Q: What chemical problem does this site on RecX, a regulatory protein from Candidatus Desantisbacteria, pose?

A: Its largely helical surface is crowded with arginines and lysines, interspersed with tyrosines. A binder must accommodate these long, flexible, positive side chains in competition with water. Every structure and outcome discussed here is computed, not measured.

Q: The target sequence is MNNKKNEEERKAREYAFKLLGRRDYASSRLKTKLEKRGYSQGIISRVIKYLVKASLLNDRKFSLNYAYSRLKRKPRGSRVLEYELFKKGISHQLVNEVISSVYNEVSAEVGSPWREEDLIRKVVKKEIGQGRITDEIRRRLCGKLLRLGFSYESIEKVTKSLRTE

The starting minibinder is NKLLDAEDIAEDGVEDYEDYGGPEEIAYKILNYYVKASKEEREVILKILREKSKELLEEFKKVFEEYKKVYGEPNQ

Structure prediction before any mutation:
């Protein structure tokens, strides 16, 4: 009885280690993988707790690493990154904390926040380079920036300065 | 185990190609399980790929054709 339960828990841990050896997971996603393999909730709970205690699962670290990785590849606004984190199974509360940290606070790892205004300026430079800002170009640019997930406030702040020439 | 591993790789890859090297790299990873699988298991792997992503399935077929040119048909 106890040997069978201990053996099943060992198999669940071994599977979890295999998954984590390939990539990081949010805790909810790893839980879903274990559920799919047919492990009981009791076993899953113990495995998740073990992995958290061993620092092999850390949703905050996962979320920050994911966020910085996405921003290093290309600019994206807080709305889009928030949605991407939510799709990864991160809790609403933690998503809010991560977004605030990434976009509004200085990070020791990065040395400065990934401010939406700075990211918007990067997009603007790529889109218009040395060209003139016309009302038509500004409207298209604002539309693109909204689709990239930037806040209206951040877009207005940057594009307003462009209008003054 | 092979089927579940292939499914895990396909699910994770399709969910976020940007993080995993795109369909080609995912296809190579799945190939490792596919060529060791039985004939019946290989059919199930193809069904999983079709259900997850037609783009991934198409790329897998290309990768498998290249495999066959070098190593021949997988173990029957």
């Amino acid at each position: 009885m106890n040997n069978k339960k201990n053996e099943e828990e060992r198999k669940a841990r071994e599977y979890a280690f295999k998954l984590l050896g390939r990539r990081d997971y949010a805790s909810s996603r790893l839980k879903t993988k274990l559920e799919k393999r047919g492990y009981s909730q009791g076993i899953i709970s113990r495995v998740i707790k073990y992995l958290v205690k061993a620092s092999l699962l850390n949703d905050r670290k996962f979320s920050l690493n994911y966020a910085y990785s996405r921003l290093k590849r290309k600019p994206r606004g807080s709305r889009v990154l928030e949605y991407e984190l939510f799709k990864k199974g991160i809790s609403h509360q933690l998503v809010n904390e991560v977004i605030s940290s990434v976009y509004n606070e200085v990070s020791a790892e990065v040395g400065s926040p990934w401010r939406e205004e700075d990211l918007i300026r990067k997009v603007v430079k790529k889109e218009i380079g040395q060209g003139r800002i016309t009302d038509e170009i500004r409207r298209r640019l604002c539309g693109k920036l909204l689709r990239l997930g930037f806040s209206y406030e951040s877009i207005e702040k940057v594009t307003k300065s462009l209008r003054t020439e | 185990n092979k089927l579940l591993d292939a499914e895990d790789i396909a699910e994770d890859g399709v969910e976020d190609y940007e993080d995993y090297g795109g369909p080609e790299e995912i296809a190579y990873k799945i190939l490792n399980y596919y060529v060791k699988a039985s004939k019946e298991e290989r059919e199930v792997i193809l069904k999983i790929l079709r259900e997850k992503s037609k783009e991934l399935l198409e790329e897998f077929k290309k990768v498998f054709e290249e495999y066959k040119k070098v190593y021949g048909e997988p173990n029957q």

How does the binder meet the site, and what does E11Q do?

A: It presents its acidic first helix, where all the mutations lie. E11Q is predicted to impair binding. Binder Glu11 forms salt bridges with target Lys33 and Lys36, whereas the glutamine design cannot be placed confidently. Glutamine keeps the size but drops the charge, so charge probably matters here.

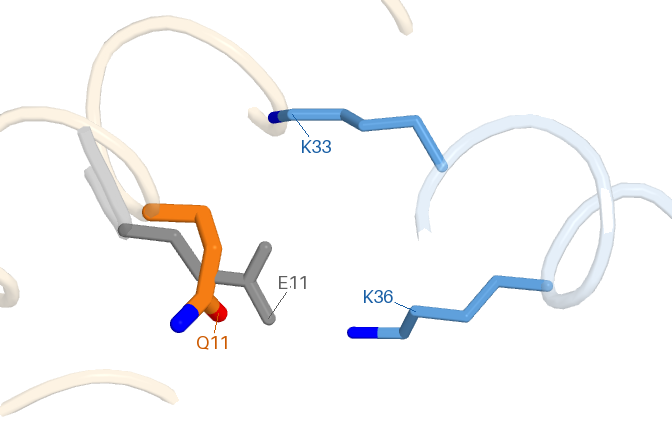
E11Q beside target Lys33 and Lys36, with the old side chain gray, the new one orange and target residues blue. The close-ups each come from a single predicted structure, whose polar contacts are dashed; a bond that most other predictions lack is treated as absent in the text.

Q: What about D8Y?

A: It scores below the running best, still the starting design. Binder Asp8 hydrogen-bonds to target Tyr15, rests against Leu19 and pairs with Lys33 and Arg37. With tyrosine, no reliable pose emerges; a bulky, neutral ring plausibly suits this charged spot poorly.

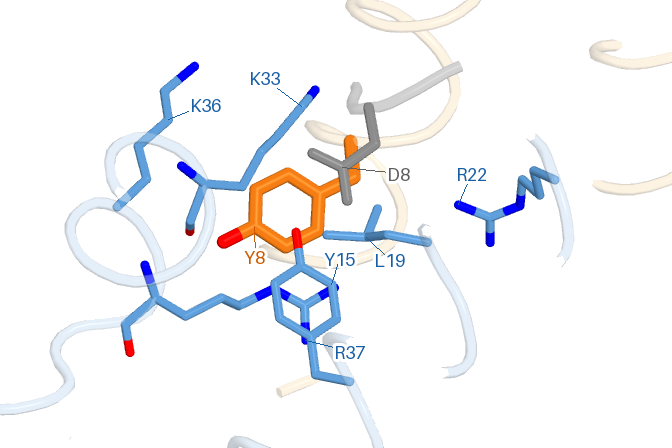
D8Y laid onto the earlier pose, near target Tyr15, Leu19, Lys33 and Arg37.

Q: And D8E?

A: This is expected to enhance affinity, and it is carried forward. Binder Glu8 keeps the bonds to target Tyr15 and Arg37, gives up Leu19 and Lys33, and packs against Tyr15. Elsewhere some contacts lapse, but binder Glu15 and Asp16 gain salt bridges to target Arg23, so the benefit may come from the whole helix resettling.

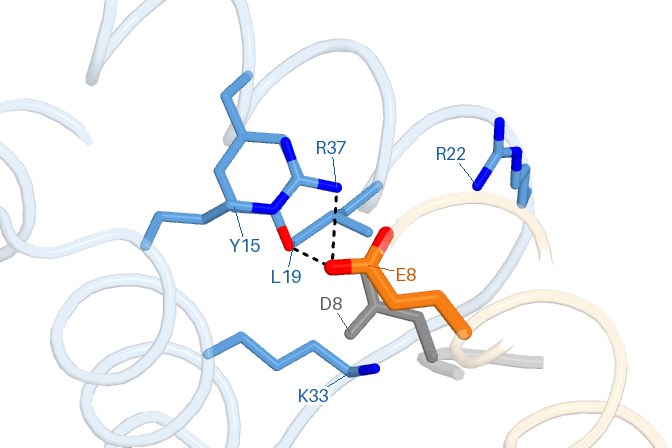
D8E among target Tyr15, Leu19, Lys33 and Arg37.

Q: How does D12K fare?

A: It is far inferior by the score. Binder Asp12 pairs with target Arg23 and Lys33 and hydrogen-bonds to Tyr25. Lysine puts a positive charge among positive neighbors, which likely explains why the model finds no convincing arrangement.

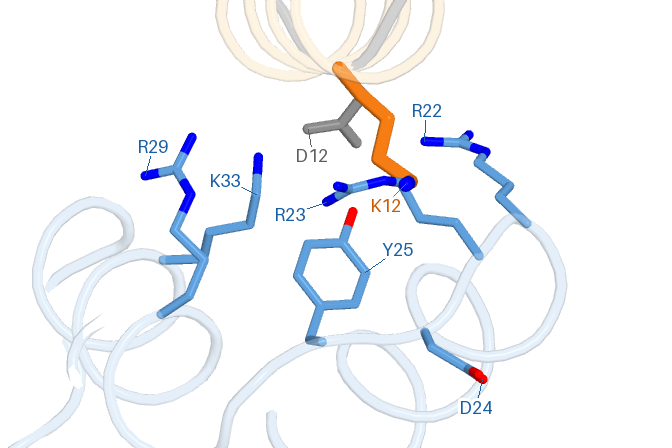
D12K laid onto the earlier pose, near target Arg23, Tyr25 and Lys33.

Q: What happens with D5H?

A: It is predicted to be strongly deleterious. Binder Asp5 bridges target Lys18 and Arg37, and with histidine the pose becomes uncertain. A mostly uncharged ring presumably cannot replace that attraction.

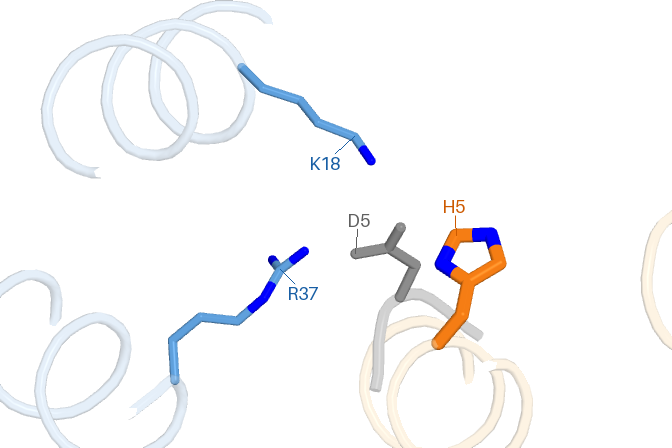
D5H beside target Lys18 and Arg37.

Q: And E18D?

A: The mutation is predicted to be neutral and is not kept. Glutamate and aspartate at binder position 18 make the same backbone hydrogen bond with target Arg70, which seems indifferent to side-chain length.

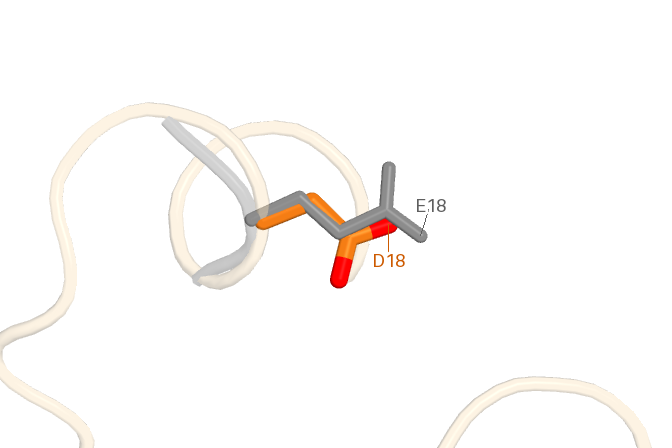
E18D, with no target residue close enough to be drawn.

Q: What does E15A do?

A: It is expected to reduce affinity. Binder Glu15 pairs with target Arg23 and Arg29, while alanine only grazes Arg23. That arginine also trades binder Asp12 for Asp19 as a partner, apparently without making up for the missing carboxylate.

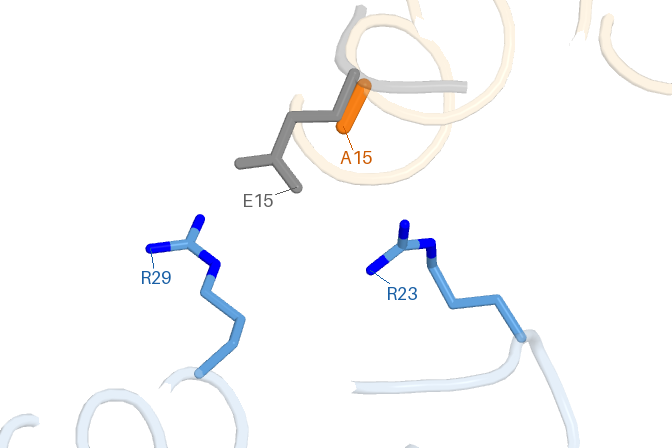
E15A beside target Arg23 and Arg29.

Q: How about D12E?

A: It scores above the running best and joins D8E. Binder Glu12 still packs against target Arg23 and hydrogen-bonds to Tyr25, but its charge pairing moves from Arg23 and Lys33 to Arg22. Binder Lys29 also gains a hydrogen bond to that arginine's backbone. The longer acid may reach Arg22 more comfortably.

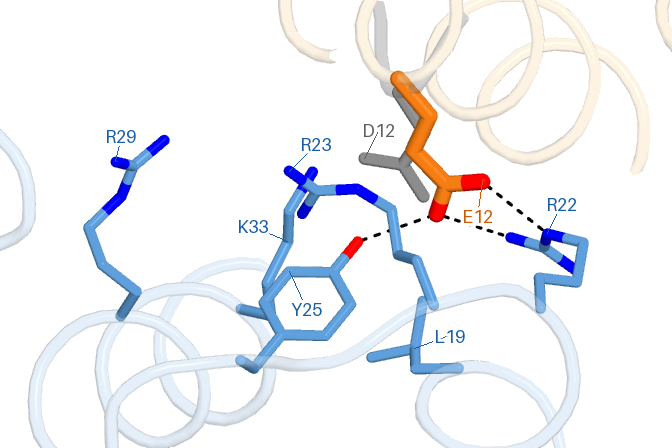
D12E among target Arg22, Arg23, Tyr25 and Lys33.

Q: What comes of E8D?

A: This reversal is predicted to improve binding and is kept, leaving D12E as the only change from the start. Binder Asp8 gives up Glu8's salt bridge to target Arg22, retains Tyr15 and Arg37, and recovers Leu19 and Lys33. Binder Glu11 gains salt bridges to target Arg29 and Lys36, and Glu12 packs against target Tyr25, although the binder's Lys29 bond disappears.

Positions 8 and 12 lie about a helical turn apart and appear coupled: Glu8 is favored alongside Asp12, but Asp8 alongside Glu12.

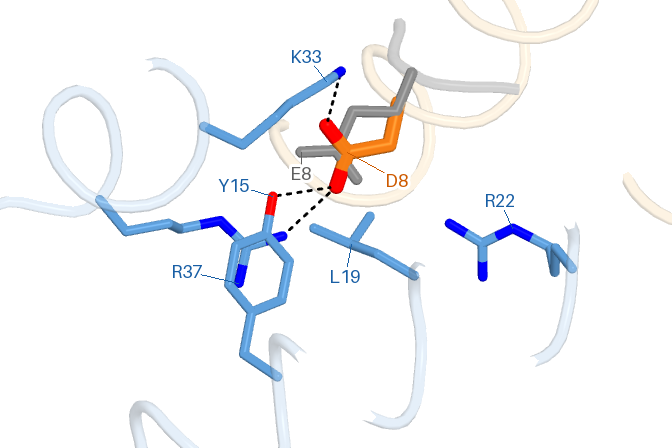
E8D among target Tyr15, Leu19, Arg22, Lys33 and Arg37.

Q: And E18Y?

A: It scores level with the running best, which stays as it is. Binder Tyr18 preserves the backbone hydrogen bond with target Arg70, suggesting that neither charge nor bulk counts for much here.

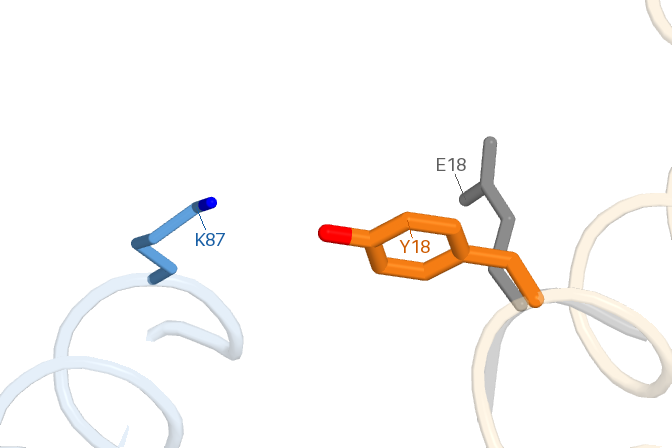
E18Y near target Lys87.

Q: What is the effect of E7D?

A: Predicted affinity is essentially unchanged, so binder Glu7 remains. Either acid forms a salt bridge with target Lys36, whose flexibility may absorb the difference in length.

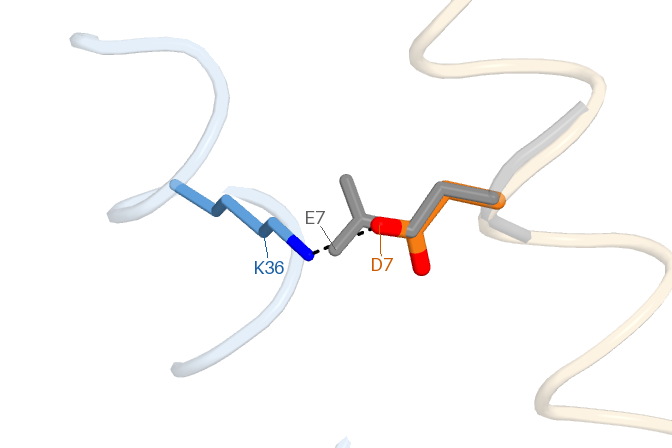
E7D beside target Lys36.

Q: How does L4W compare?

A: It is superior by the score and joins D12E in the running best. Binder Leu4 packs only against target Arg37; tryptophan also reaches Tyr15 and adds a backbone hydrogen bond with Arg37. Its broad ring is plausibly a better surface for aromatic and arginine neighbors. Meanwhile, binder Glu7 switches from target Lys36 to Arg37, which binder Asp5 releases, and binder Asp16 settles against target Arg23.

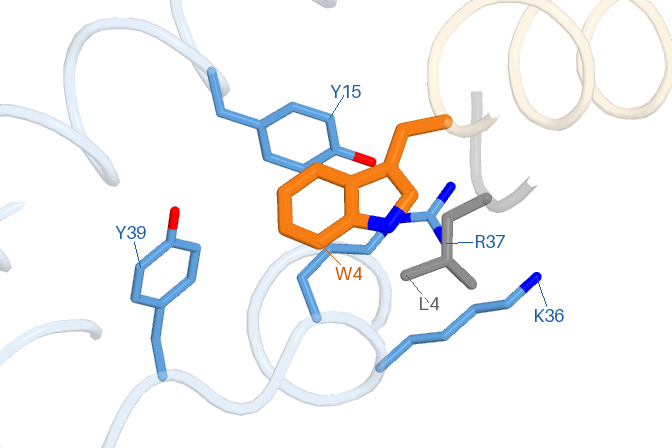
L4W among target Tyr15, Lys36, Arg37 and Tyr39.

Q: And W4Q?

A: It is expected to reduce affinity sharply. Replacing the binder's ring against target Tyr15 and Arg37 with a smaller, polar amide leaves no trustworthy pose. Together with the leucine result, this suggests a need for broad hydrophobic packing.

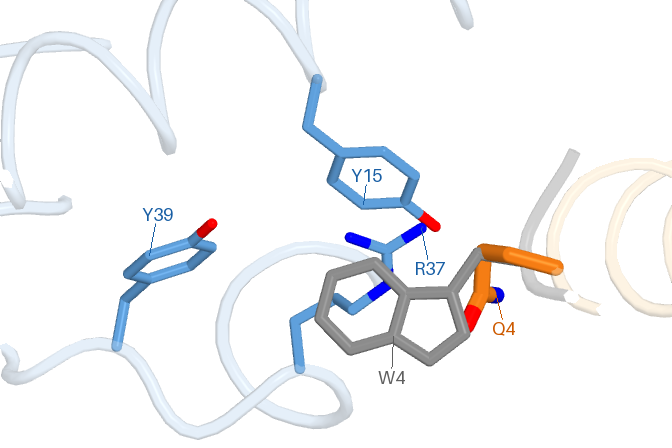
W4Q near target Tyr15, Arg37 and Tyr39.

Q: What about E7G?

A: It scores far below the running best. Binder Glu7's salt bridge to target Arg37 vanishes, and glycine makes no lasting contact. Binder Trp4 also loses its Tyr15 packing and backbone bond, and Asp16 its packing against target Arg23. Glycine may loosen the helix as well as remove a charge, and this design cannot separate those effects.

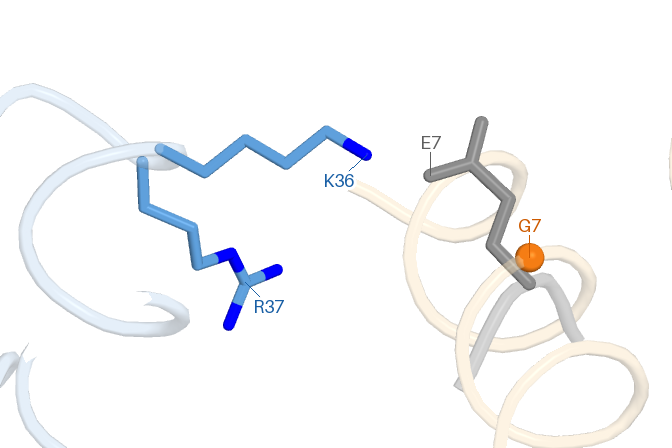
E7G beside target Lys36 and Arg37.

Q: How does D16N do?

A: The mutation is predicted to be deleterious. Binder Asn16 still packs against target Arg23, but replaces the salt bridge with hydrogen bonds to Arg23 and Lys88. Binder Glu15 also loses its pairing with target Arg23 and Arg29. New salt bridges elsewhere, including binder Asp19 to target Arg70, apparently do not compensate.

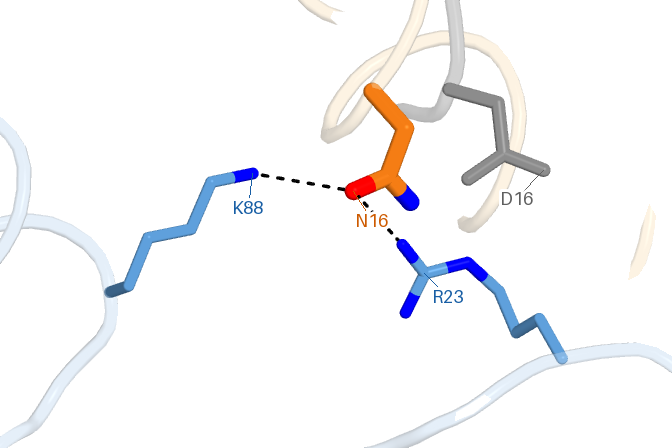
D16N beside target Arg23 and Lys88.

Q: And E15R?

A: It is inferior by the score. Binder Arg15 packs against target Arg29, but brings like charges together and forfeits the salt bridges to Arg23 and Arg29. Since alanine also scores lower, losing the acid may be the main cost.

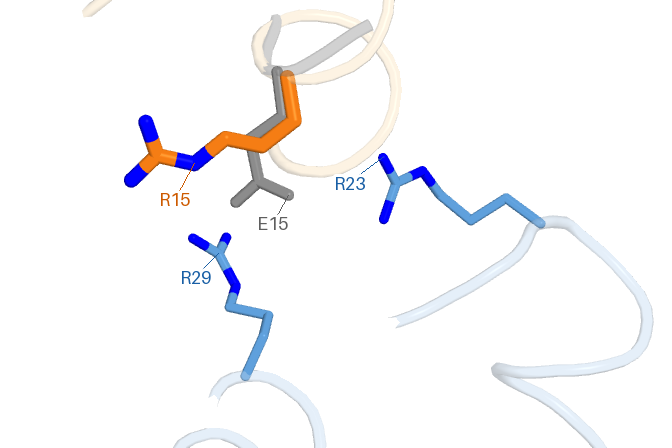
E15R beside target Arg23 and Arg29.

Q: What does I9R do?

A: It is predicted to be neutral and is not adopted. Like binder Ile9, arginine packs against target Arg22, despite the matching charge. Its long hydrocarbon stem may stand in for isoleucine.

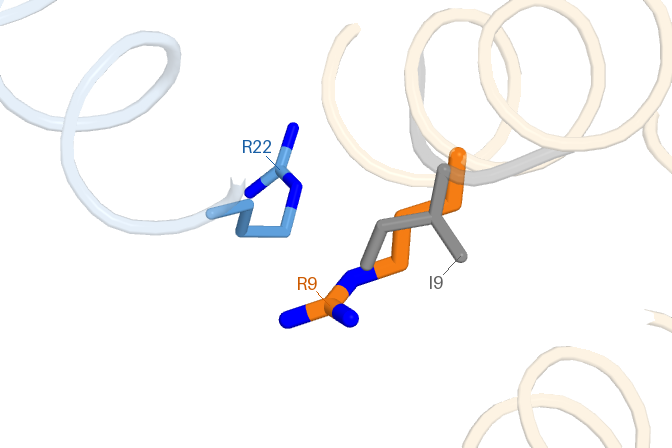
I9R beside target Arg22.

Q: And I9E?

A: This is predicted to impair binding severely. Binder Glu9 exchanges packing against target Arg22 for a salt bridge. Binder Asp8 also pairs with that arginine, while Asp16 stops packing against target Arg23. These contacts do not readily explain so large a drop, though the isoleucine and arginine results hint that packing matters more here than opposite charge.

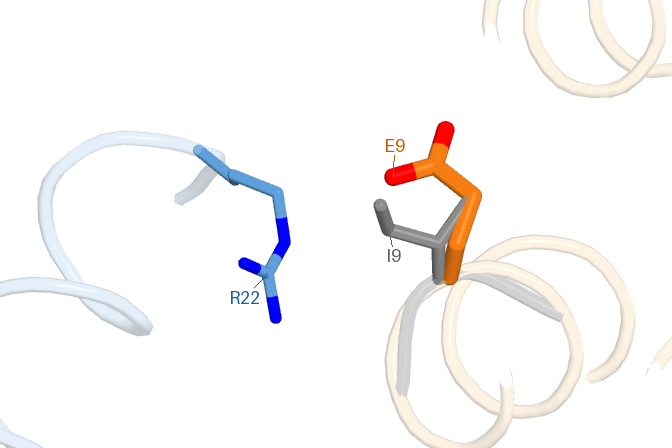
I9E beside target Arg22.

Q: Which design is best overall?

A: The one with L4W+D12E, which scores far above the start and has a confidently predicted interface.

Its sequence is NKLWDAEDIAEEGVEDYEDYGGPEEIAYKILNYYVKASKEEREVILKILREKSKELLEEFKKVFEEYKKVYGEPNQ

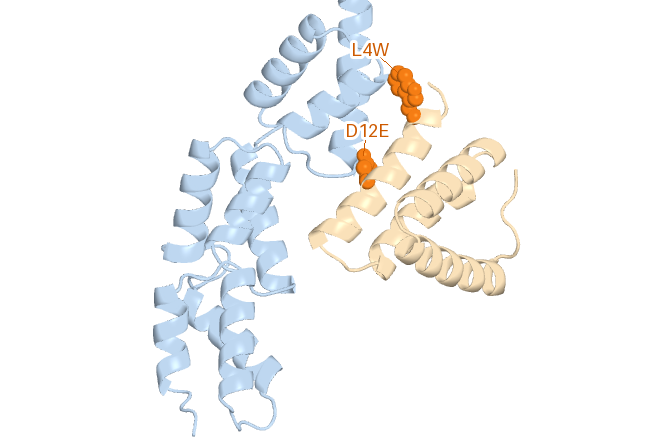
The final complex, with the target pale blue, the binder pale orange and side chains that differ from the start as orange spheres.

Q: What does this target want from a binder?

A: The predictions favor an acidic helix with well-placed packing residues. Binder Trp4 supplies a broad ring against target Tyr15 and Arg37. Acids are preferred at binder position 5 for target Lys18, 7 for Arg37, 8 for Tyr15, Lys33 and Arg37, 11 for Lys33 and Lys36, 12 for Arg22 and Tyr25, 15 for Arg23 and Arg29, and 16 for Arg23. Their lengths are best chosen together, with Asp8 beside Glu12 the favored pairing.

Binder position 9 favors a side chain that packs against target Arg22, while position 18 is tolerant. Binder Asp19 and Tyr20 extend the interface around target Tyr66, but their importance is untested.

The predictions argue against neutralizing or reversing the key acids, against glutamine at binder position 4 and against glycine at 7. They also caution against adding acid indiscriminately: even on this positive surface, glutamate at position 9 gains a salt bridge yet is expected to reduce affinity greatly.